Designing a minibinder against superoxide dismutase

The starting design was a helical minibinder of 67 residues, and it had no reliably predicted position on its target, a superoxide dismutase sequence from Lentisphaerota.

Target: MKKMISAAVCLLLAGSIHLYAHCQIPCGIYNDPLRTSMIYEDLNTIDKSVAAIRKLSGEKTIDYNQLVRWINNKDLHAQKIQTVVSEYFMTQRIVPVKPGEKGYAEYVTQITLLHSLLIDAMKAKQSVDPAITVRMRATLKAFEKAYPPAAIHHEH

Starting binder: DDDELSAAELRRTAAEFRSLLGDDEDALETADAAIPVLLEYFDGGLLTKEDVIEAFVDMYEQYRRAQ

Backbone model:
Amino acid sequence: MKKMISAAVCLLLAGSIHLYAHCQIPCGIYNDPLRTSMIYEDLNTIDKSVAAIRKLSGEKTIDYNQLVRWINNKDLHAQKIQTVVSEYFMTQRIVPVKPGEKGYAEYVTQITLLHSLLIDAMKAKQSVDPAITVRMRATLKAFEKAYPPAAIHHEH
Amino acid sequence: DDDELSAAELRRTAAEFRSLLGDDEDALETADAAIPVLLEYFDGGLLTKEDVIEAFVDMYEQYRRAQ
């Protein structure tokens, strides 16, 4: 079982490397794995910022300068998520599909998950609740499953 | 593919993951927020059992990095 999982991972990695090479030469415009990687990095930065804010807010003497810096950092990275989701995925990568056409259910799922990310990024600007980024990671993982990266996907 | 058995396994796995966090209140608060969300997506068919388990592993690795 563990050995079968390792073999499947190796095959996926080999396929991914091949897809990356092809996309890097002709299209240059679309790199879905880069974009989801950016979102994960922004989530990591938000988590670090939230932890710092919660720690600083609990201290007897508040380091106001550090607190403001971490709040600004949290909000900046939540905004970066909104930019990638709206400007890259929703605008450039997800092609609208009309009801009754092939792919409509998949399209609705993809847009719904992306919309949830936008709303949760807004909520991440408004609080230090760790549940927000937890939900965002689950939503991003579900989006990746519903819209697997297609490095050869050249429809735009 | 046995959804009832898989859900029961996920709940047990979530409890095992939670126990690895010891008495760290912040980590436990985060886990208690995370687990219901992951199970909701599993119940909705958006994540598989393997996806949820991977999320537990990812959260544990992040917790260890914060130690």

All structures and binding effects described here came from computer prediction, not laboratory testing. Each trial mutated the baseline, meaning the best design so far.

Trial 1 made D58E in helix 3, where the aspartate had no dependable contacts. The mutant was predicted to match the baseline and was not kept. Lengthening the acidic side chain left the binder still unplaced.

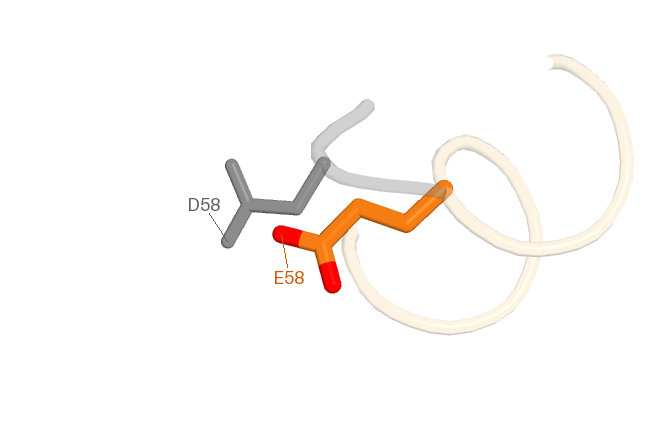
D58E, with no target residue close enough to draw; close-ups show old side chains in gray, new ones in orange and target residues in blue. Dashes in these pictures mark polar contacts in a single prediction; the description keeps to bonds found in a majority of the models.

Trial 2 combined Y41L in helix 2 with A55L in helix 3, neither position having a defined partner. With both applied, predicted binding was enhanced, and this became the baseline. L41 packed against target A138, and L55 against target R137, A138 and K141. The leucines probably supplied a nonpolar patch fitting around the small alanine, though neither was tested alone.

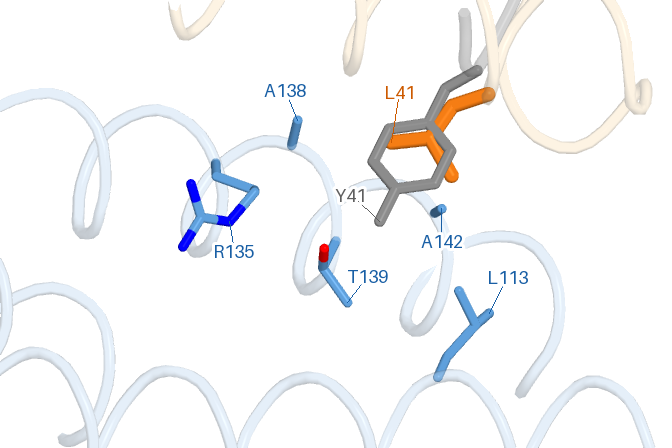
Y41L with target L113, R135, A138, T139 and A142.

Trial 3 made T30I/A34V/L46Y. In helix 2, T30 had rested on target P130 and A131, and A34 on target V134; loop residue L46 had grazed target T109, L113, A142 and K145. The mutations severely compromised predicted affinity and were dropped. No reliable pose remained, perhaps because larger side chains crowded a close fit.

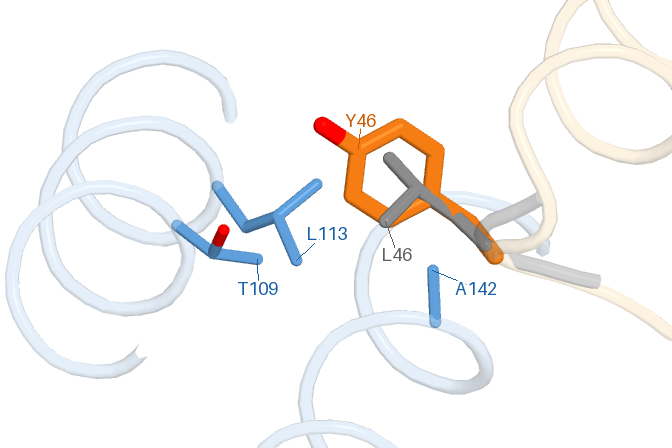
L46Y with target T109, L113 and A142.

Trial 4 made Y63M, replacing a helix 3 tyrosine that had no lasting target contact. The model indicated greatly improved binding, and the mutation was kept. M63 also lacked a steady partner, but binder Q62 now packed against target D47 and hydrogen-bonded to the backbone of target P130. The benefit seemed indirect: losing the bulky ring may have let helix 3 settle.

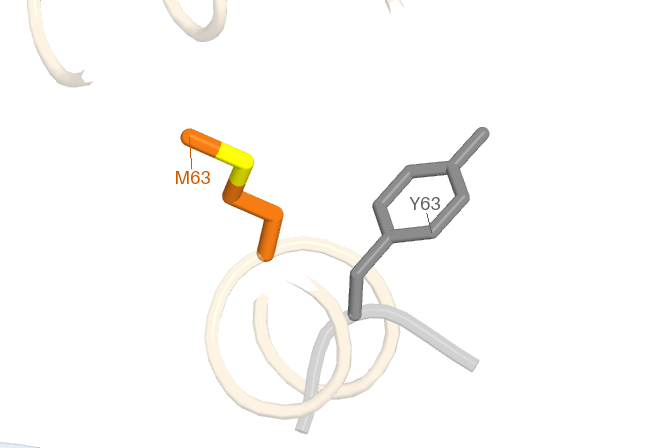
Y63M, with no target residue close enough to draw.

Trial 5 made T30S/D58E/M59L/A66L. T30 had lain against target P130 and A131, M59 against target V134, and A66 lightly against target A51; D58 had no regular partner. This binder was predicted to outbind the baseline and replaced it. S30 hydrogen-bonded to target D129, and E58 formed a salt bridge with target R137, despite lying near target D47. L59 covered target A131 and V134, while L66 reached target R54 and P130. These and other gains apparently outweighed losses such as binder D26's salt bridge to target R54. D58E, neutral earlier, may have needed a docked binder, but its share was not isolated.

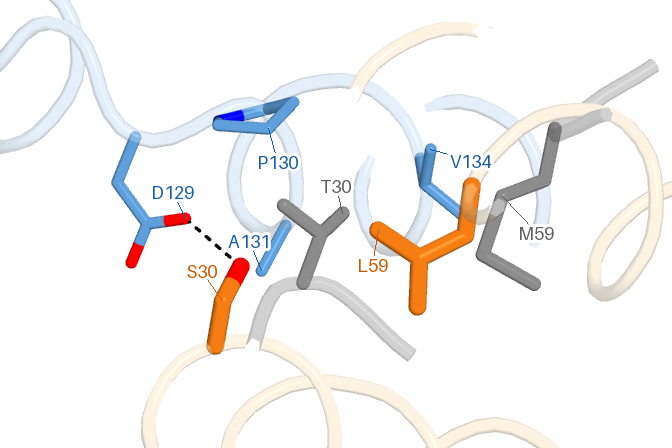
T30S and M59L with target D129, P130, A131 and V134.

Trial 6 made Q62K in helix 3, where glutamine had hydrogen-bonded to target D47 and packed against target P130. Predicted binding was maintained, so the baseline stood. Lysine formed a salt bridge with target D47, hydrogen-bonded to target T133 and lay along target P130 and V134. Repulsion from nearby target R137 may have offset these gains.

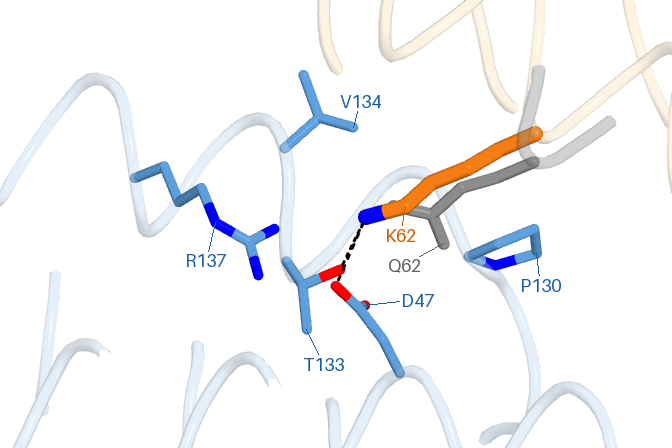
Q62K with target D47, P130, T133, V134 and R137.

Trial 7 made L21A/A33E/Q62K. L21 in helix 1 had no steady target contact, the backbone of A33 in helix 2 had hydrogen-bonded to target R135, and Q62 had met target D47 and P130. The mutations left predicted affinity about the same and were not kept. A21 stayed clear, K62 repeated its contacts, and E33 paired with target R135. Exposed salt bridges often add little because water already satisfies both charges, which may have applied here.

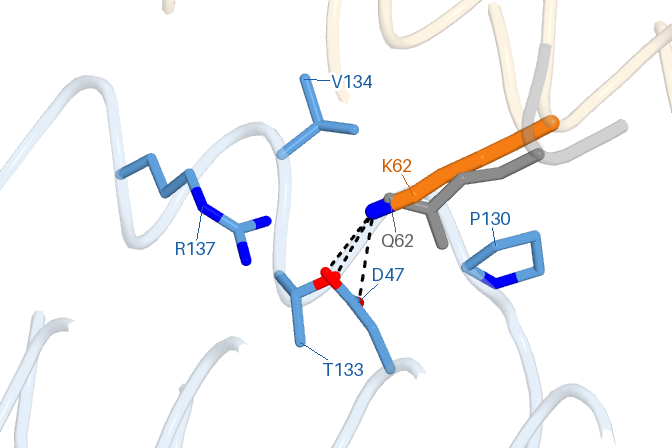
Q62K with target D47, P130, T133, V134 and R137.

Trial 8 made A34E/L38V/D51K. In helix 2, A34 had touched target A131, and L38 target R135 and A138; D51 in helix 3 had formed a salt bridge with target K141. The model indicated badly impaired binding, and the set was rejected. The binder lost its defined pose. Plausible causes were a charge forced against a nonpolar surface, shorter reach at position 38, and lysine facing lysine.

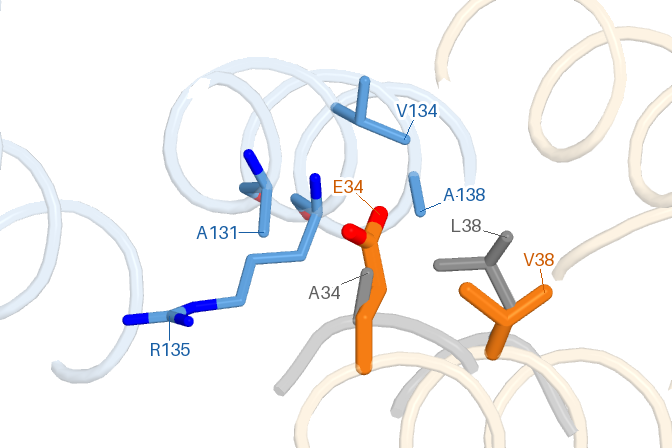
A34E and L38V, overlaid on the baseline pose, with target A131, V134, R135 and A138.

Trial 9 made L46R/Q62N. L46 had packed against target A142 and A146, and Q62 had engaged target D47 and P130. This binder was predicted to fall far below the baseline and was discarded. The pose moved, R46 only brushed target A142, and N62 kept the hydrogen bond to target D47 without the proline packing. Arginine was probably ill suited to an alanine patch beside target K145, although the shorter N62 could also have contributed.

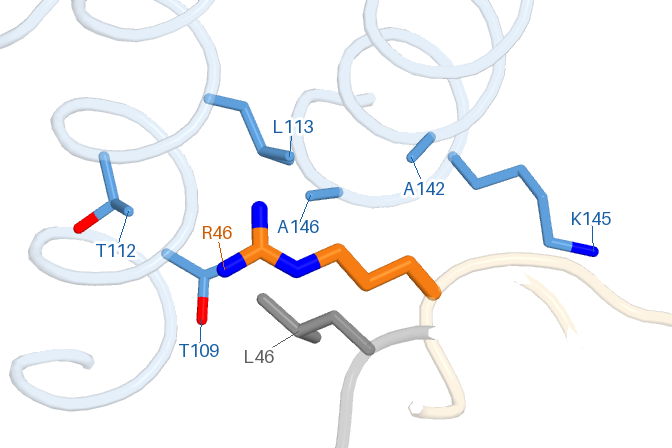
L46R with target T109, T112, L113, A142, K145 and A146.

Trial 10 made L38M/D51A/Q62R, replacing the side chains that met target R135 and A138, target K141, and target D47 and P130, respectively. Predicted binding was reduced, and the baseline stayed. The binder shifted, and none of the new residues held a steady contact. Disturbing several anchors together, including the salt bridge to target K141, probably loosened the arrangement.

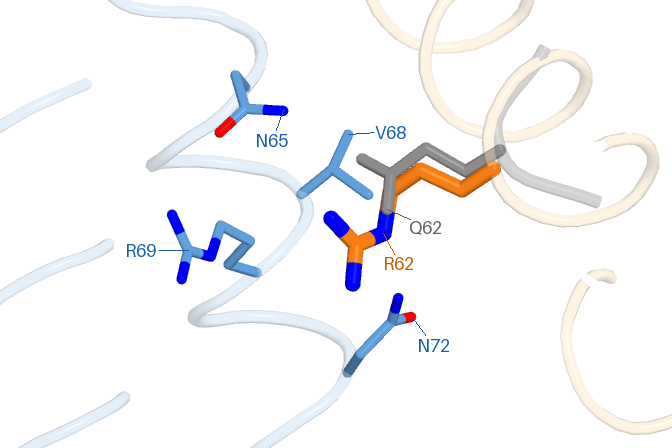
Q62R with target N65, V68, R69 and N72, the old binder overlaid on the new pose.

Trial 11 made L59N, where the helix 3 leucine had covered target A131 and V134. The mutation sharply compromised predicted affinity and was dropped. N59 retained only target V134, the pose moved, and binder S30, A34 and L38 lost contacts. New salt bridges from binder D26 and E29 to target R54 did not compensate. This single change suggested that the patch needed hydrophobic cover, which a polar amide could not give.

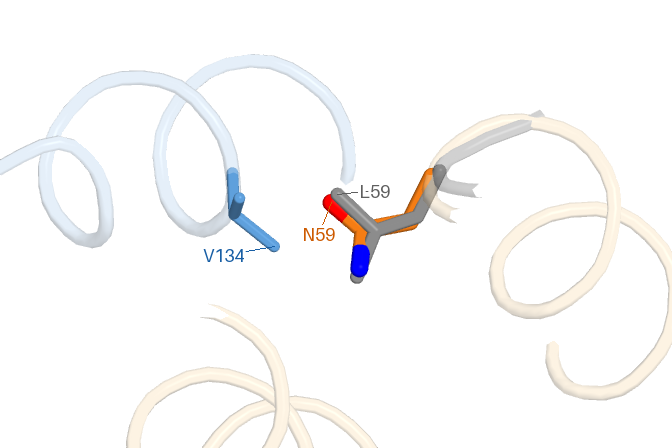
L59N with target V134, the old binder overlaid on the new pose.

Trial 12 made L41R/E58I/L59N. L41 had packed against target A138 and A142, E58 against target V134 and R137 with a salt bridge to the latter, and L59 against target A131 and V134. The model indicated greatly impaired binding, and nothing was kept. No dependable pose survived. L59N alone had been very costly; charging position 41 and removing the salt bridge may have added to the disruption.

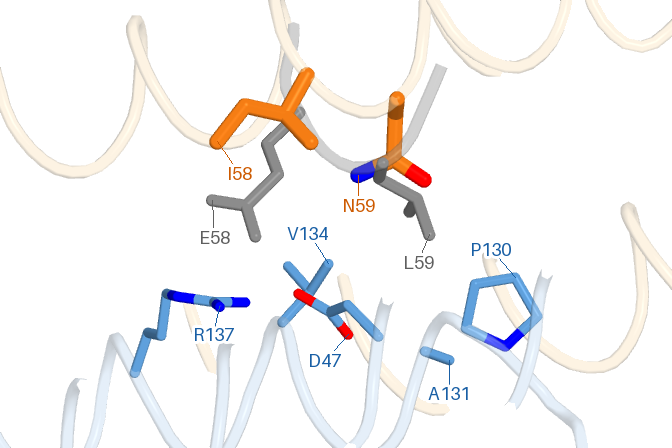
E58I and L59N, overlaid on the baseline pose, with target D47, P130, A131, V134 and R137.

Trial 13 made G45S/E58R/M63R. The loop backbone at G45 had hydrogen-bonded to target K145, E58 had paired with target R137, and M63 had brushed target P130. This binder was predicted to underperform the baseline and was set aside. S45 merely grazed target K145, while R58 faced target R137 and R63 approached target R54. Like-charge repulsion and the lost hydrogen bond were likely causes.

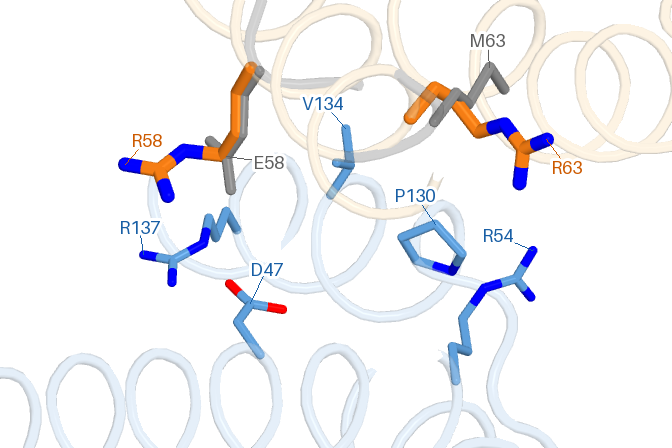
E58R and M63R with target D47, R54, P130, V134 and R137.

Trial 14 made T13R/A33E/D43G/Q62K. T13 in helix 1 and D43 in helix 2 had no regular partners; A33 had bonded through its backbone to target R135, and Q62 had met target D47 and P130. Predicted binding was maintained, leaving the baseline unchanged. R13 and G43 stayed out of contact, and K62 behaved as before. E33 now sat near the like-charged target D129, suggesting that its earlier salt bridge was unreliable.

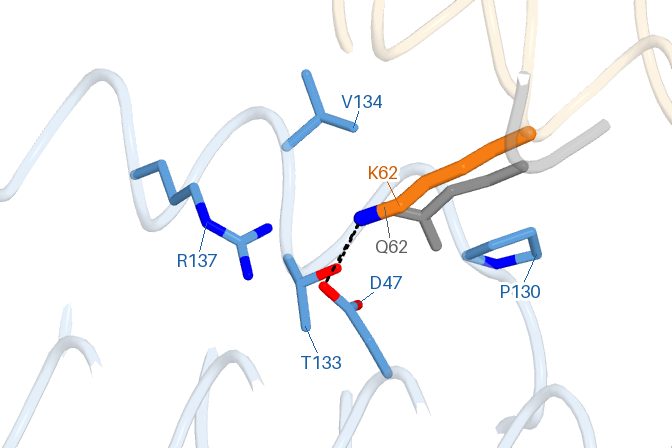
Q62K with target D47, P130, T133, V134 and R137.

Trial 15 made F17I/G44R/Q62K. Neither F17 in helix 1 nor G44 in helix 2 had steadily touched the target, while Q62 had contacted target D47 and P130. The mutations boosted predicted affinity and were carried forward. I17 remained out of contact, R44 grazed target T109, K62 again paired with target D47, and binder M63 packed against target P130 and A131. Since Q62K alone had been neutral, the gain presumably involved the other mutations, though their contacts did not explain it.

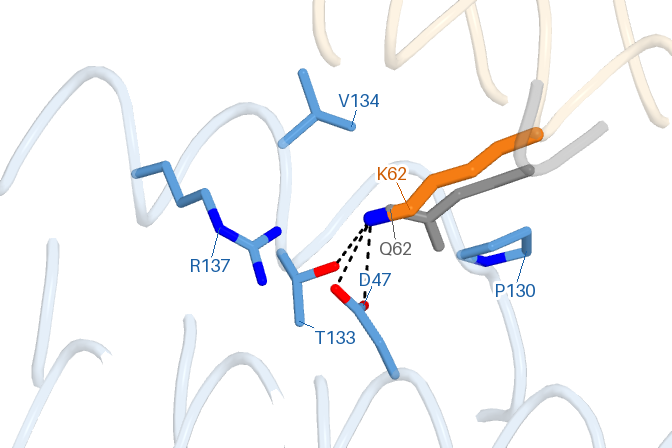
Q62K with target D47, P130, T133, V134 and R137.

Trial 16 made L41E/R44K/K62R. L41 had covered target A138 and A142, R44 had brushed target T109, and K62 had engaged target D47, P130, T133 and V134. The model indicated impaired binding, so the baseline held. In a shifted pose, E41 touched target R135 and A138 but left target A142, and K44 had no steady partner. R62 kept the salt bridge to target D47 but lost the other three partners. Poorer nonpolar packing was a plausible cause.

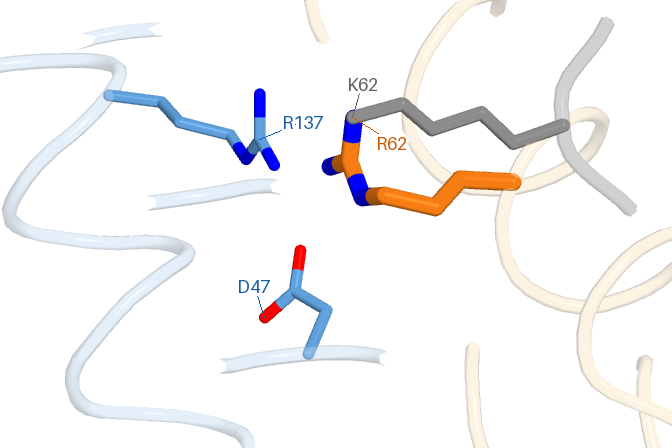
K62R with target D47 and R137, the old binder overlaid on the new pose.

Trial 17 made S30T/A33V/L55A. S30 had hydrogen-bonded to target D129, A33 had grazed target R135, and L55 had packed against target V134 and A138. This binder was predicted to underperform the baseline and was not kept. T30 traded the hydrogen bond for contact with target A131, and V33 met target A131, I132 and R135. A55 hardly reached target V134, and binder L38 and D51 lost packing. The new contacts apparently could not make up for a hollowed interface centre.

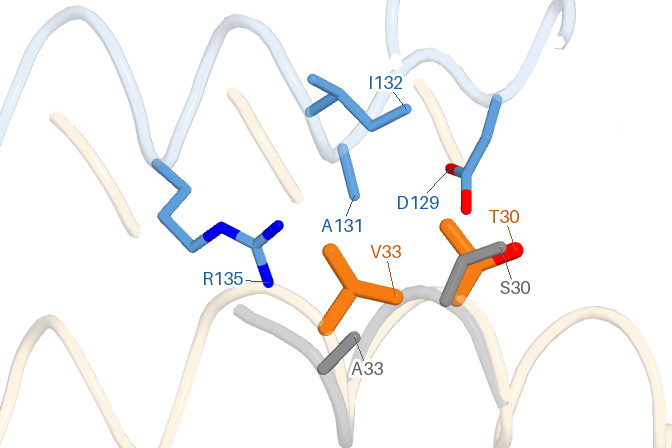
A33V and S30T with target D129, A131, I132 and R135.

The best design overall came from trial 15. It carried F17I/T30S/Y41L/G44R/A55L/D58E/M59L/Q62K/Y63M/A66L, had a confidently modelled interface, and was predicted to bind far better than the start.

Final binder: DDDELSAAELRRTAAEIRSLLGDDEDALESADAAIPVLLELFDRGLLTKEDVIELFVELYEKMRRLQ

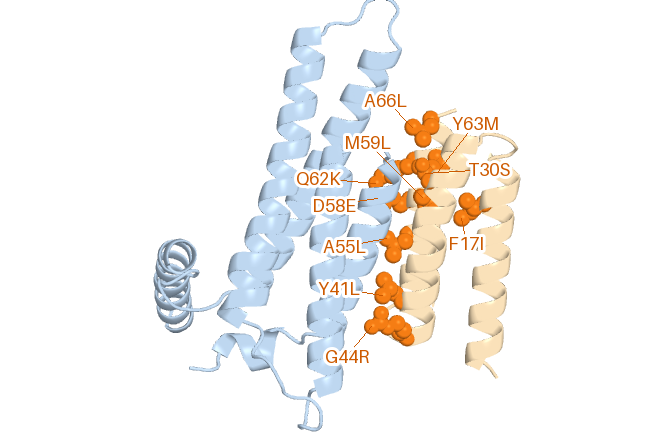
The final complex, with the target in pale blue, the binder in pale orange and side chains that differ from the start as orange spheres.

The predictions favored nonpolar cover along the target helix from P130 to A146. Binder leucines 38, 41, 46, 47, 55 and 59 covered target A131, V134, A138 and A142, with L59 the most directly tested. Binder M63 and L66 packed around target P130, and methionine was strongly preferred to tyrosine at 63.

Around that core, the favored design placed serine at 30 for target D129, acids at 51 and 58 for target K141 and R137, and glycine at 45 with its backbone bonded to target K145. Glutamine or lysine at 62 suited target D47. Mostly on the evidence of combined mutations, the predictions disfavored polar or shortened replacements for the core leucines, bulk at 34, and positive charges at 51, 58 or 63 facing the target's lysines and arginines.